# Mutating a minibinder against an Enterococcus innesii glycosyltransferase

The target is a glycosyltransferase family 2 protein from Enterococcus innesii.

Target sequence: MNKIAIVVLNYENYWDTIECLISLLEQKECNIEIIVIDNGSKNESIDYLKEFSDYPNITIISSPENLGFSQGNNIGIHYAIETLKIKKVFVLNNDTIIDDEFFFES

Starting minibinder: QSDPAVTVAAYGPDGRLLQTRQLPRRDGDDDDALVDAVLDELLDALERYEPTILAVLRSRRSARRSAKRLLRESFRLFREAPDAAAQ

Computed backbone of the complex, before any changes:
Amino acid sequence: MNKIAIVVLNYENYWDTIECLISLLEQKECNIEIIVIDNGSKNESIDYLKEFSDYPNITIISSPENLGFSQGNNIGIHYAIETLKIKKVFVLNNDTIIDDEFFFES
Amino acid sequence: QSDPAVTVAAYGPDGRLLQTRQLPRRDGDDDDALVDAVLDELLDALERYEPTILAVLRSRRSARRSAKRLLRESFRLFREAPDAAAQ
């Protein structure tokens, strides 16, 4: 199985996240698992994002608080690798600049 | 805000950063030129490494008109990445 996991971090800007999800769902040639991390949003993000739980290839994971960019994405990355056993992970985030501390693994 | 417009980063299976590039929007560049530059950096990273994790991150303000193309093409390149051992 040649699945790829796509990790998308959401913090309050849920319309950007939804636009991204719709674009990903239009890609019909791929075996993809989409993992959306709501990183402790205080607005209506989770209400809108959970509507995507009806898709069999989309997983929504909520953090009770904002863990920052790196730790938030690590939730999705660990889920993809450790739970779904997927070998390739593609990370998308419209609002953040990556630094050296991206992906703090054990 | 014009910097950085897009970041490309590749990570190995242990999560160690293998390569990162930050591509700013330059005065006069349109979204397609920025996307083409990102795709060139992505191809370079994929040819050098067998990354487990690839991050392609776009500023909300940059590459907006070409965001769908950026996502589709970068994902396709990552999925189709050449086997460096076979070359």

Every structure and binding outcome here is a computational prediction, and none comes from an assay.

## 1. I53Q

Is I53Q predicted to harm or help the complex? It harms it badly. I53, on the binder's third strand, packs against target I77 and F103, and with glutamine there no reliable binding pose emerges. A polar amide probably suits this greasy patch poorly.

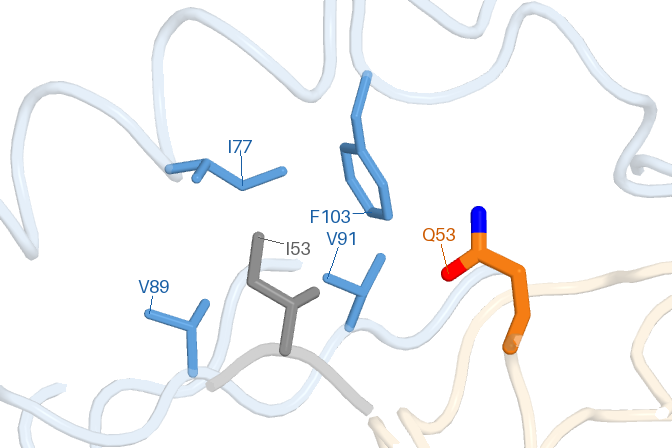
I53Q overlaid on the earlier pose near target I77, V89, V91 and F103, with the old side chain gray, the new one orange and target residues blue. In every panel, a dashed line is a polar contact in that particular model; the text counts only contacts that most of the models share.

## 2. T52S and A55E

Are T52S and A55E together a predicted help, a hindrance or neither? A major hindrance, leaving no convincing pose. On the third strand, T52 hydrogen-bonds backbone to backbone with target V89, while A55 grazes target V91 and I98. Serine favors strands less than threonine, and glutamate brings charge to a nonpolar surface, so either could be responsible.

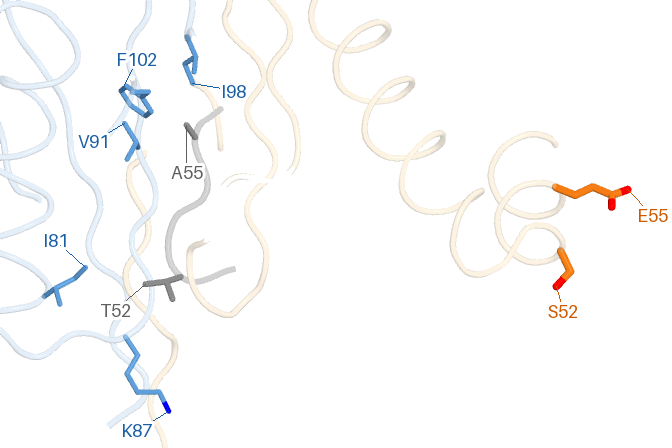
T52S and A55E overlaid on the earlier pose near target I81, K87, V91, I98 and F102.

## 3. Y11W and I53S

Does pairing Y11W with I53S improve or spoil modelled binding? It spoils it severely, and the binder has no dependable placement. Y11, on the first strand, packs against target F102 and F103. Tryptophan may crowd them, while serine gives up I53's hydrophobic bulk, but the effects can't be separated.

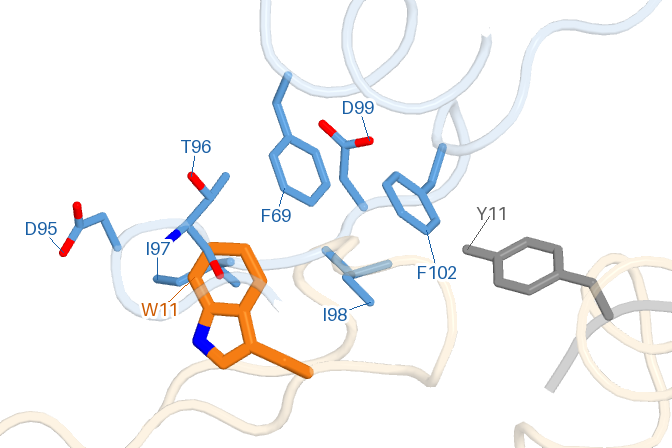
Y11W overlaid on the earlier pose near target F69, I98, D99 and F102.

## 4. Y11H and V56A

Do Y11H and V56A push predicted affinity up or down? Far down, with no trustworthy pose. V56, on the third strand, rests against target F90 and pairs its backbone with target V91. Alanine offers less packing surface, and histidine is smaller and more polar than Y11, so both may contribute.

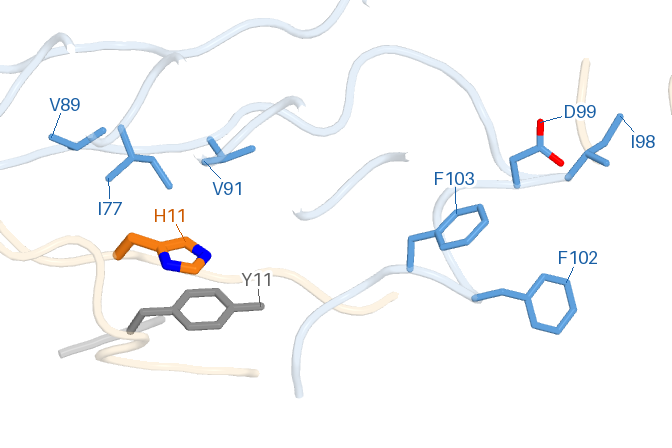
Y11H near target V91, I98, F102 and F103.

## 5. Y11E and V56Y

Are Y11E and V56Y harmful or helpful in the model? Very harmful: the complex becomes uncertain. Glutamate replaces the ring beside target F102 and F103 with a charge, and tyrosine may be too large for V56's place against target F90.

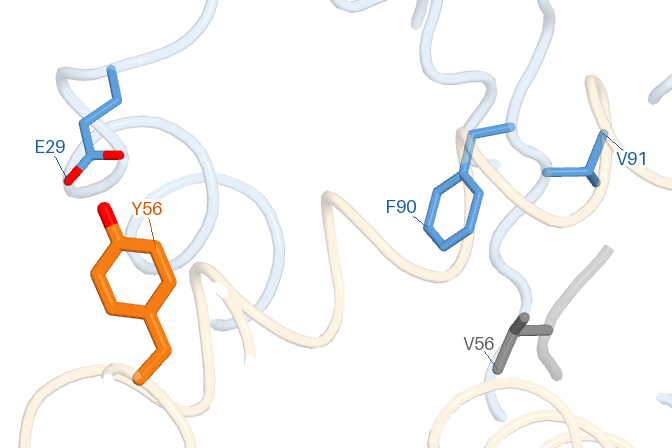
V56Y overlaid on the earlier pose near target E29, F90 and V91.

## 6. L17F

Is L17F expected to help or hinder binding? Neither, really. The binder's loop residue L17 only brushes target D100, and phenylalanine makes no lasting contact.

Elsewhere, binder A81 gains a hydrogen bond to target K88, and A85 packs against target K87. Salt bridges from binder R60 to target D16 and binder K68 to target E26 disappear. These changes may cancel, and the starting design remains the current lead.

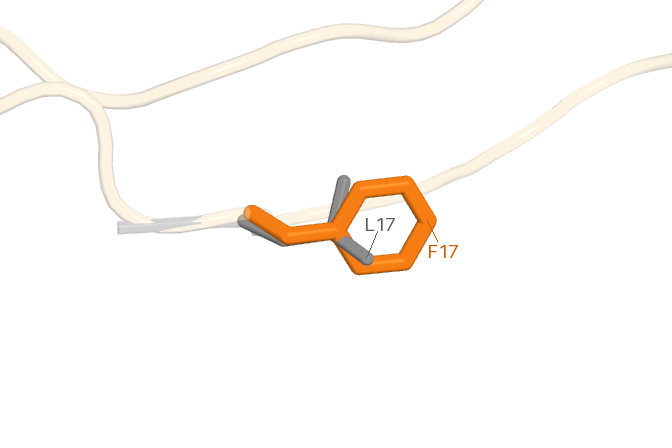
L17F with the old binder overlaid on the new pose, and no target residue close enough to draw.

## 7. T52Q and V56I

Do T52Q and V56I improve or spoil predicted binding? They spoil it badly, leaving no credible pose. Both original residues pair their backbones with the target strand, at V89 and V91. Glutamine loses threonine's strand-friendly branching, and isoleucine adds bulk beside target F90. Which matters more is unclear.

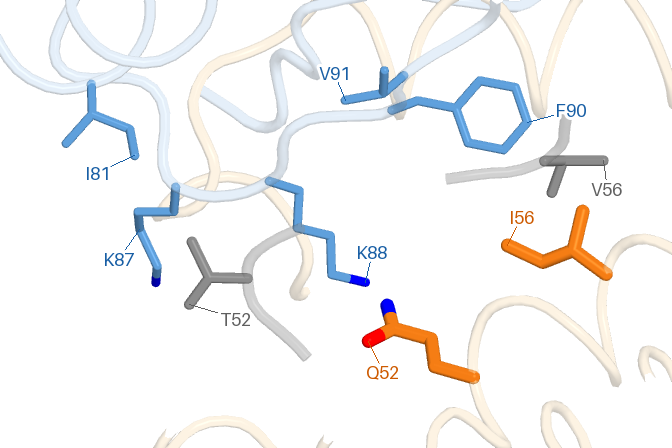
V56I and T52Q overlaid on the earlier pose near target I81, K87, K88, F90 and V91.

## 8. Y11K

Does Y11K send computed affinity up or down? Sharply down. This mutation alone is enough to lose a reliable pose, which suggests that target F102 and F103 prefer tyrosine's flat ring to a flexible, charged chain.

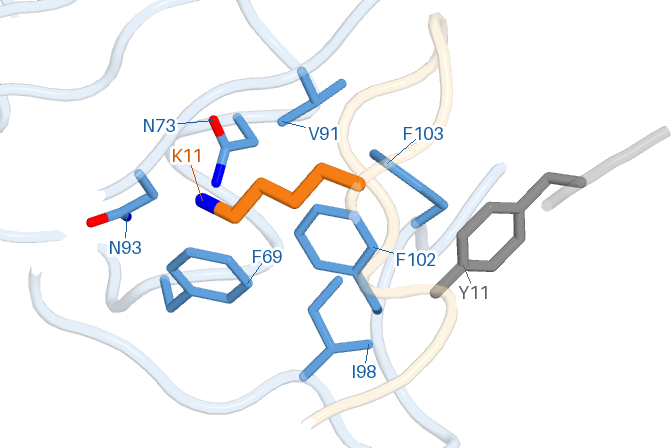
Y11K overlaid on the earlier pose near target F69, I98, F102 and F103.

## 9. L57M and F78D

Are L57M and F78D predicted to harm or help? They do serious harm, and no clear binding mode survives. L57, on the third strand, packs against target F69, N93 and I98. F78, on the second helix, lies against target I4, K88, V89 and F90. Aspartate in that largely hydrophobic site is the likelier culprit, though this variant can't establish that.

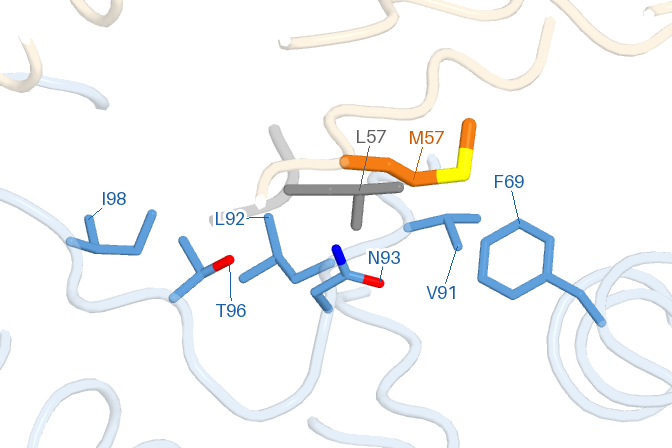
L57M near target F69, N93, T96 and I98.

## 10. A55R

Is A55R a modelled help or hindrance? A large hindrance, with the binder's position left unresolved. Alanine only skims target V91 and I98, but light contact needn't mean spare room. A long, charged side chain probably fits this nonpolar spot poorly.

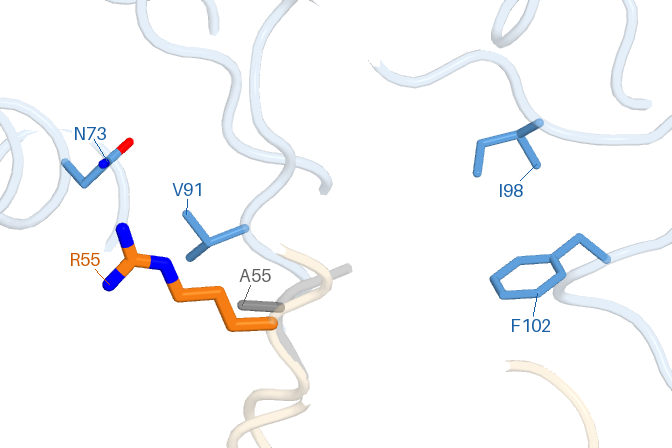
A55R near target N73, V91, I98 and F102.

## 11. V56D

Should we expect V56D to improve or spoil binding? To spoil it badly, as no convincing complex forms. Aspartate puts a charge where valine meets target F90. It is also a poor strand former, so the backbone pairing with target V91 may suffer too.

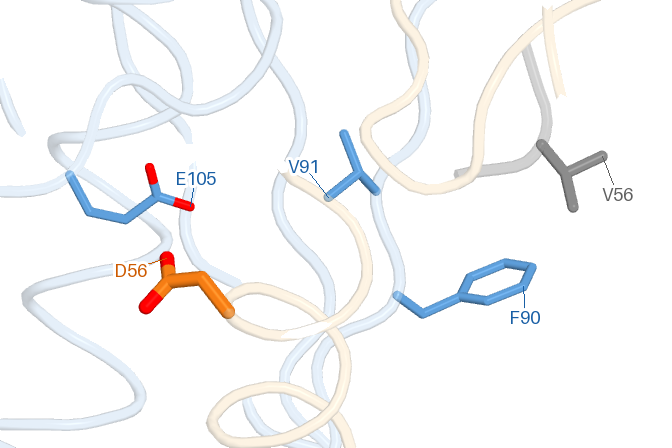
V56D overlaid on the earlier pose near target F90, V91 and E105.

## 12. L57S

Does L57S move predicted affinity up or down? Up, and this variant becomes the current lead. Serine gives up leucine's packing against target F69 and N93, keeps contact with I98 and hydrogen-bonds to the backbone of target T96. A small polar group may suit this target loop, where the backbone offers a partner.

Meanwhile, binder K68 switches its salt bridge from target E26 to E19, and binder R60 loses its bridge to target D16.

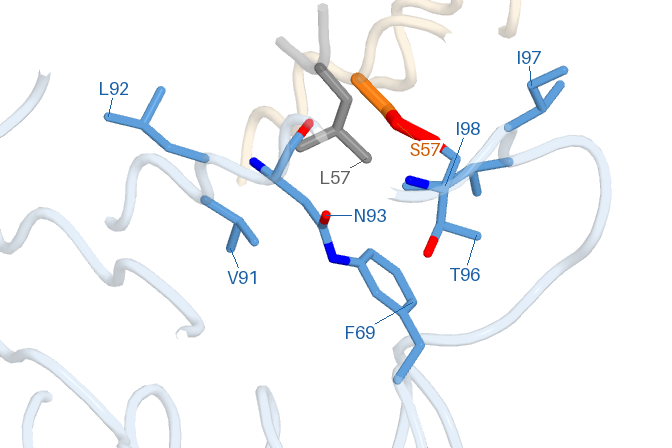
L57S near target F69, N93, T96 and I98.

## 13. I53M

Is I53M harmful or helpful to the modelled complex? Harmful. In the current lead, I53 lightly touches target I77, V89 and V91. Methionine packs more closely against I77 and V89, and binder L71 gains contact with target F90.

However, binder D3, R58 and K68 lose packing against target I97, N94 and E19, respectively. Isoleucine's branched shape may support the strand better, so we keep it.

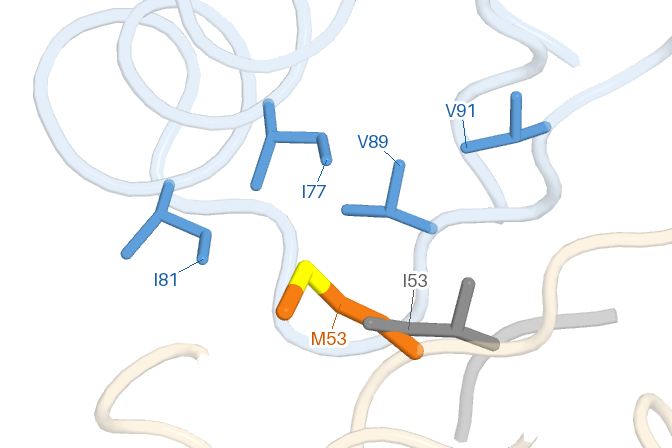
I53M near target I77, I81, V89 and V91.

## 14. A84P

Is A84P a predicted help or hindrance? A big help, and it joins L57S in the current lead. A84, in the binder's tail, has no persistent target contact, whereas proline packs against target K87 and K88. Its rigid ring may steady the tail against the lysines' hydrocarbon stems.

The pose shifts too: binder D83 meets target K87, and L71 meets target F90. The same D3, R58 and K68 contacts vanish as with I53M, so their loss alone is unlikely to explain that setback.

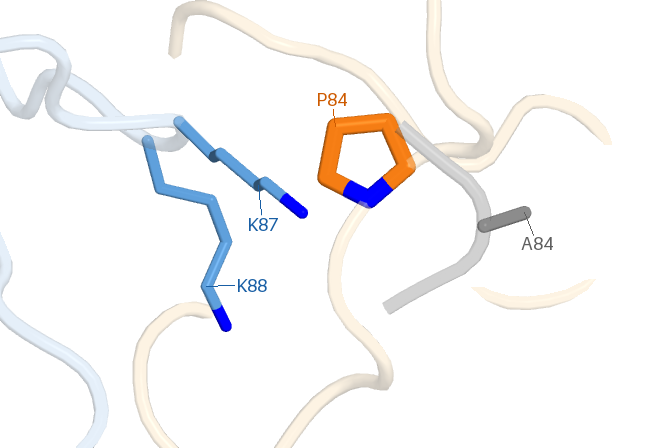
A84P near target K87 and K88, with the old binder overlaid on the new pose.

## 15. V56D and S57A

Do V56D and S57A improve or spoil computed binding? They spoil it severely, leaving no dependable pose. In the current lead, V56 packs against target F90 and pairs with the backbone of V91 and N93, while S57 just grazes N93. V56D was very damaging alone, so we learn little about removing serine's hydroxyl.

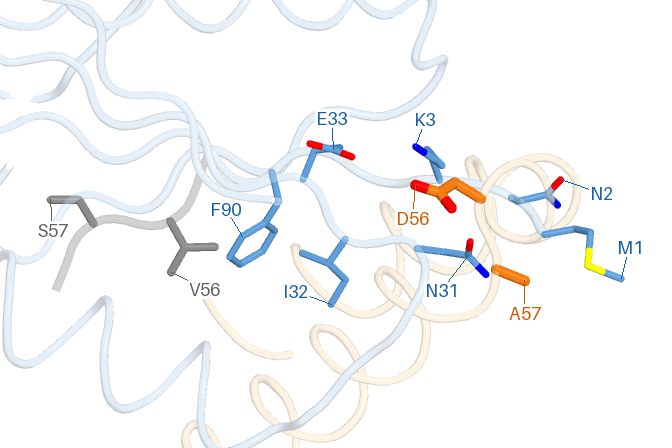
V56D and S57A overlaid on the earlier pose near target N2, K3, I32 and F90.

## 16. E80S

Does E80S push expected affinity up or down? Down, so glutamate stays. E80, on the second helix, makes only a glancing contact with target K88, and serine makes no steady one.

The pose shifts, bringing binder R72 against target F102 but costing F75 its packing on target I6 and F78 its packing on target I4. Serine's weaker helix preference may unsettle these aromatic anchors.

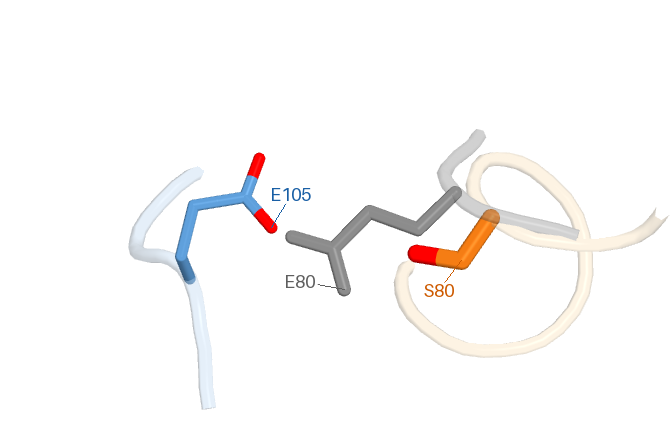
E80S near target E105.

## 17. P13A and L71V

Are P13A and L71V predicted to harm or help? They help, and both are kept. In a binder loop, P13 has no stable target contact, while alanine brushes target F104. On the second helix, L71 packs against target F90 and L92, which the shorter valine only skims. These contacts don't explain the gain, and neither mutation can be credited alone.

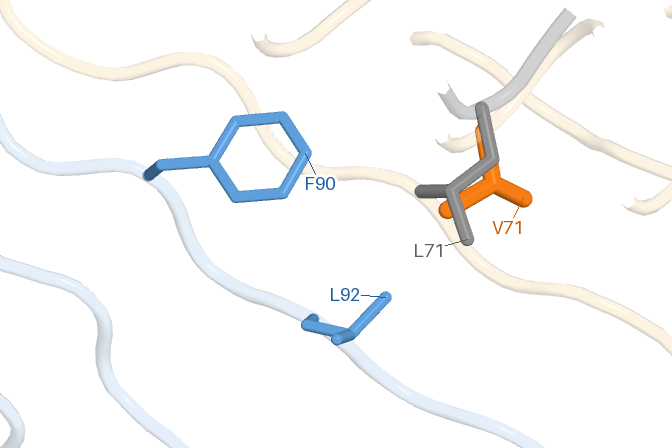
L71V near target F90 and L92.

## What this target wants

The best design carries P13A, L57S, L71V and A84P. It is predicted to bind far better than the start, with a confidently modelled interface.

Final sequence: QSDPAVTVAAYGADGRLLQTRQLPRRDGDDDDALVDAVLDELLDALERYEPTILAVSRSRRSARRSAKRLVRESFRLFREAPDPAAQ

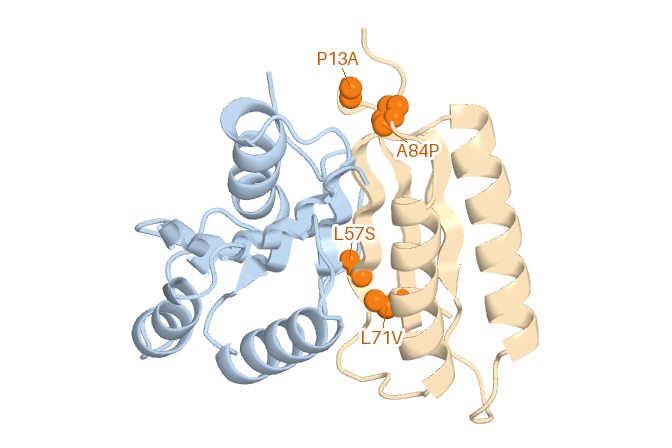
The final complex, with the target pale blue, the binder pale orange and side chains that differ from the start as orange spheres.

The predictions favor a binder strand, T52 to R58, that pairs backbone to backbone with target V89, V91, N93 and D95. Along it, they favor branched hydrophobic residues at I53 and V56, facing target I77 and F90, and a small A55 against target I98 and F102. Serine at 57 can hydrogen-bond to the backbone of target T96.

Aromatic residues flank this strand. Binder Y11 packs against target F102 and F103, while F75 and F78 cover the patch around target I4 and F90, though F75 was never varied. At the edges, binder R60, R79 and D83 form salt bridges with target D16, E29 and K88, and a rigid P84 rests against target K87 and K88.

The predictions argue against charge at binder positions 11, 55 and 56, glutamine or methionine at 53, and serine at 80. Every variant that changed T52 or F78 also fared badly, though always alongside another mutation.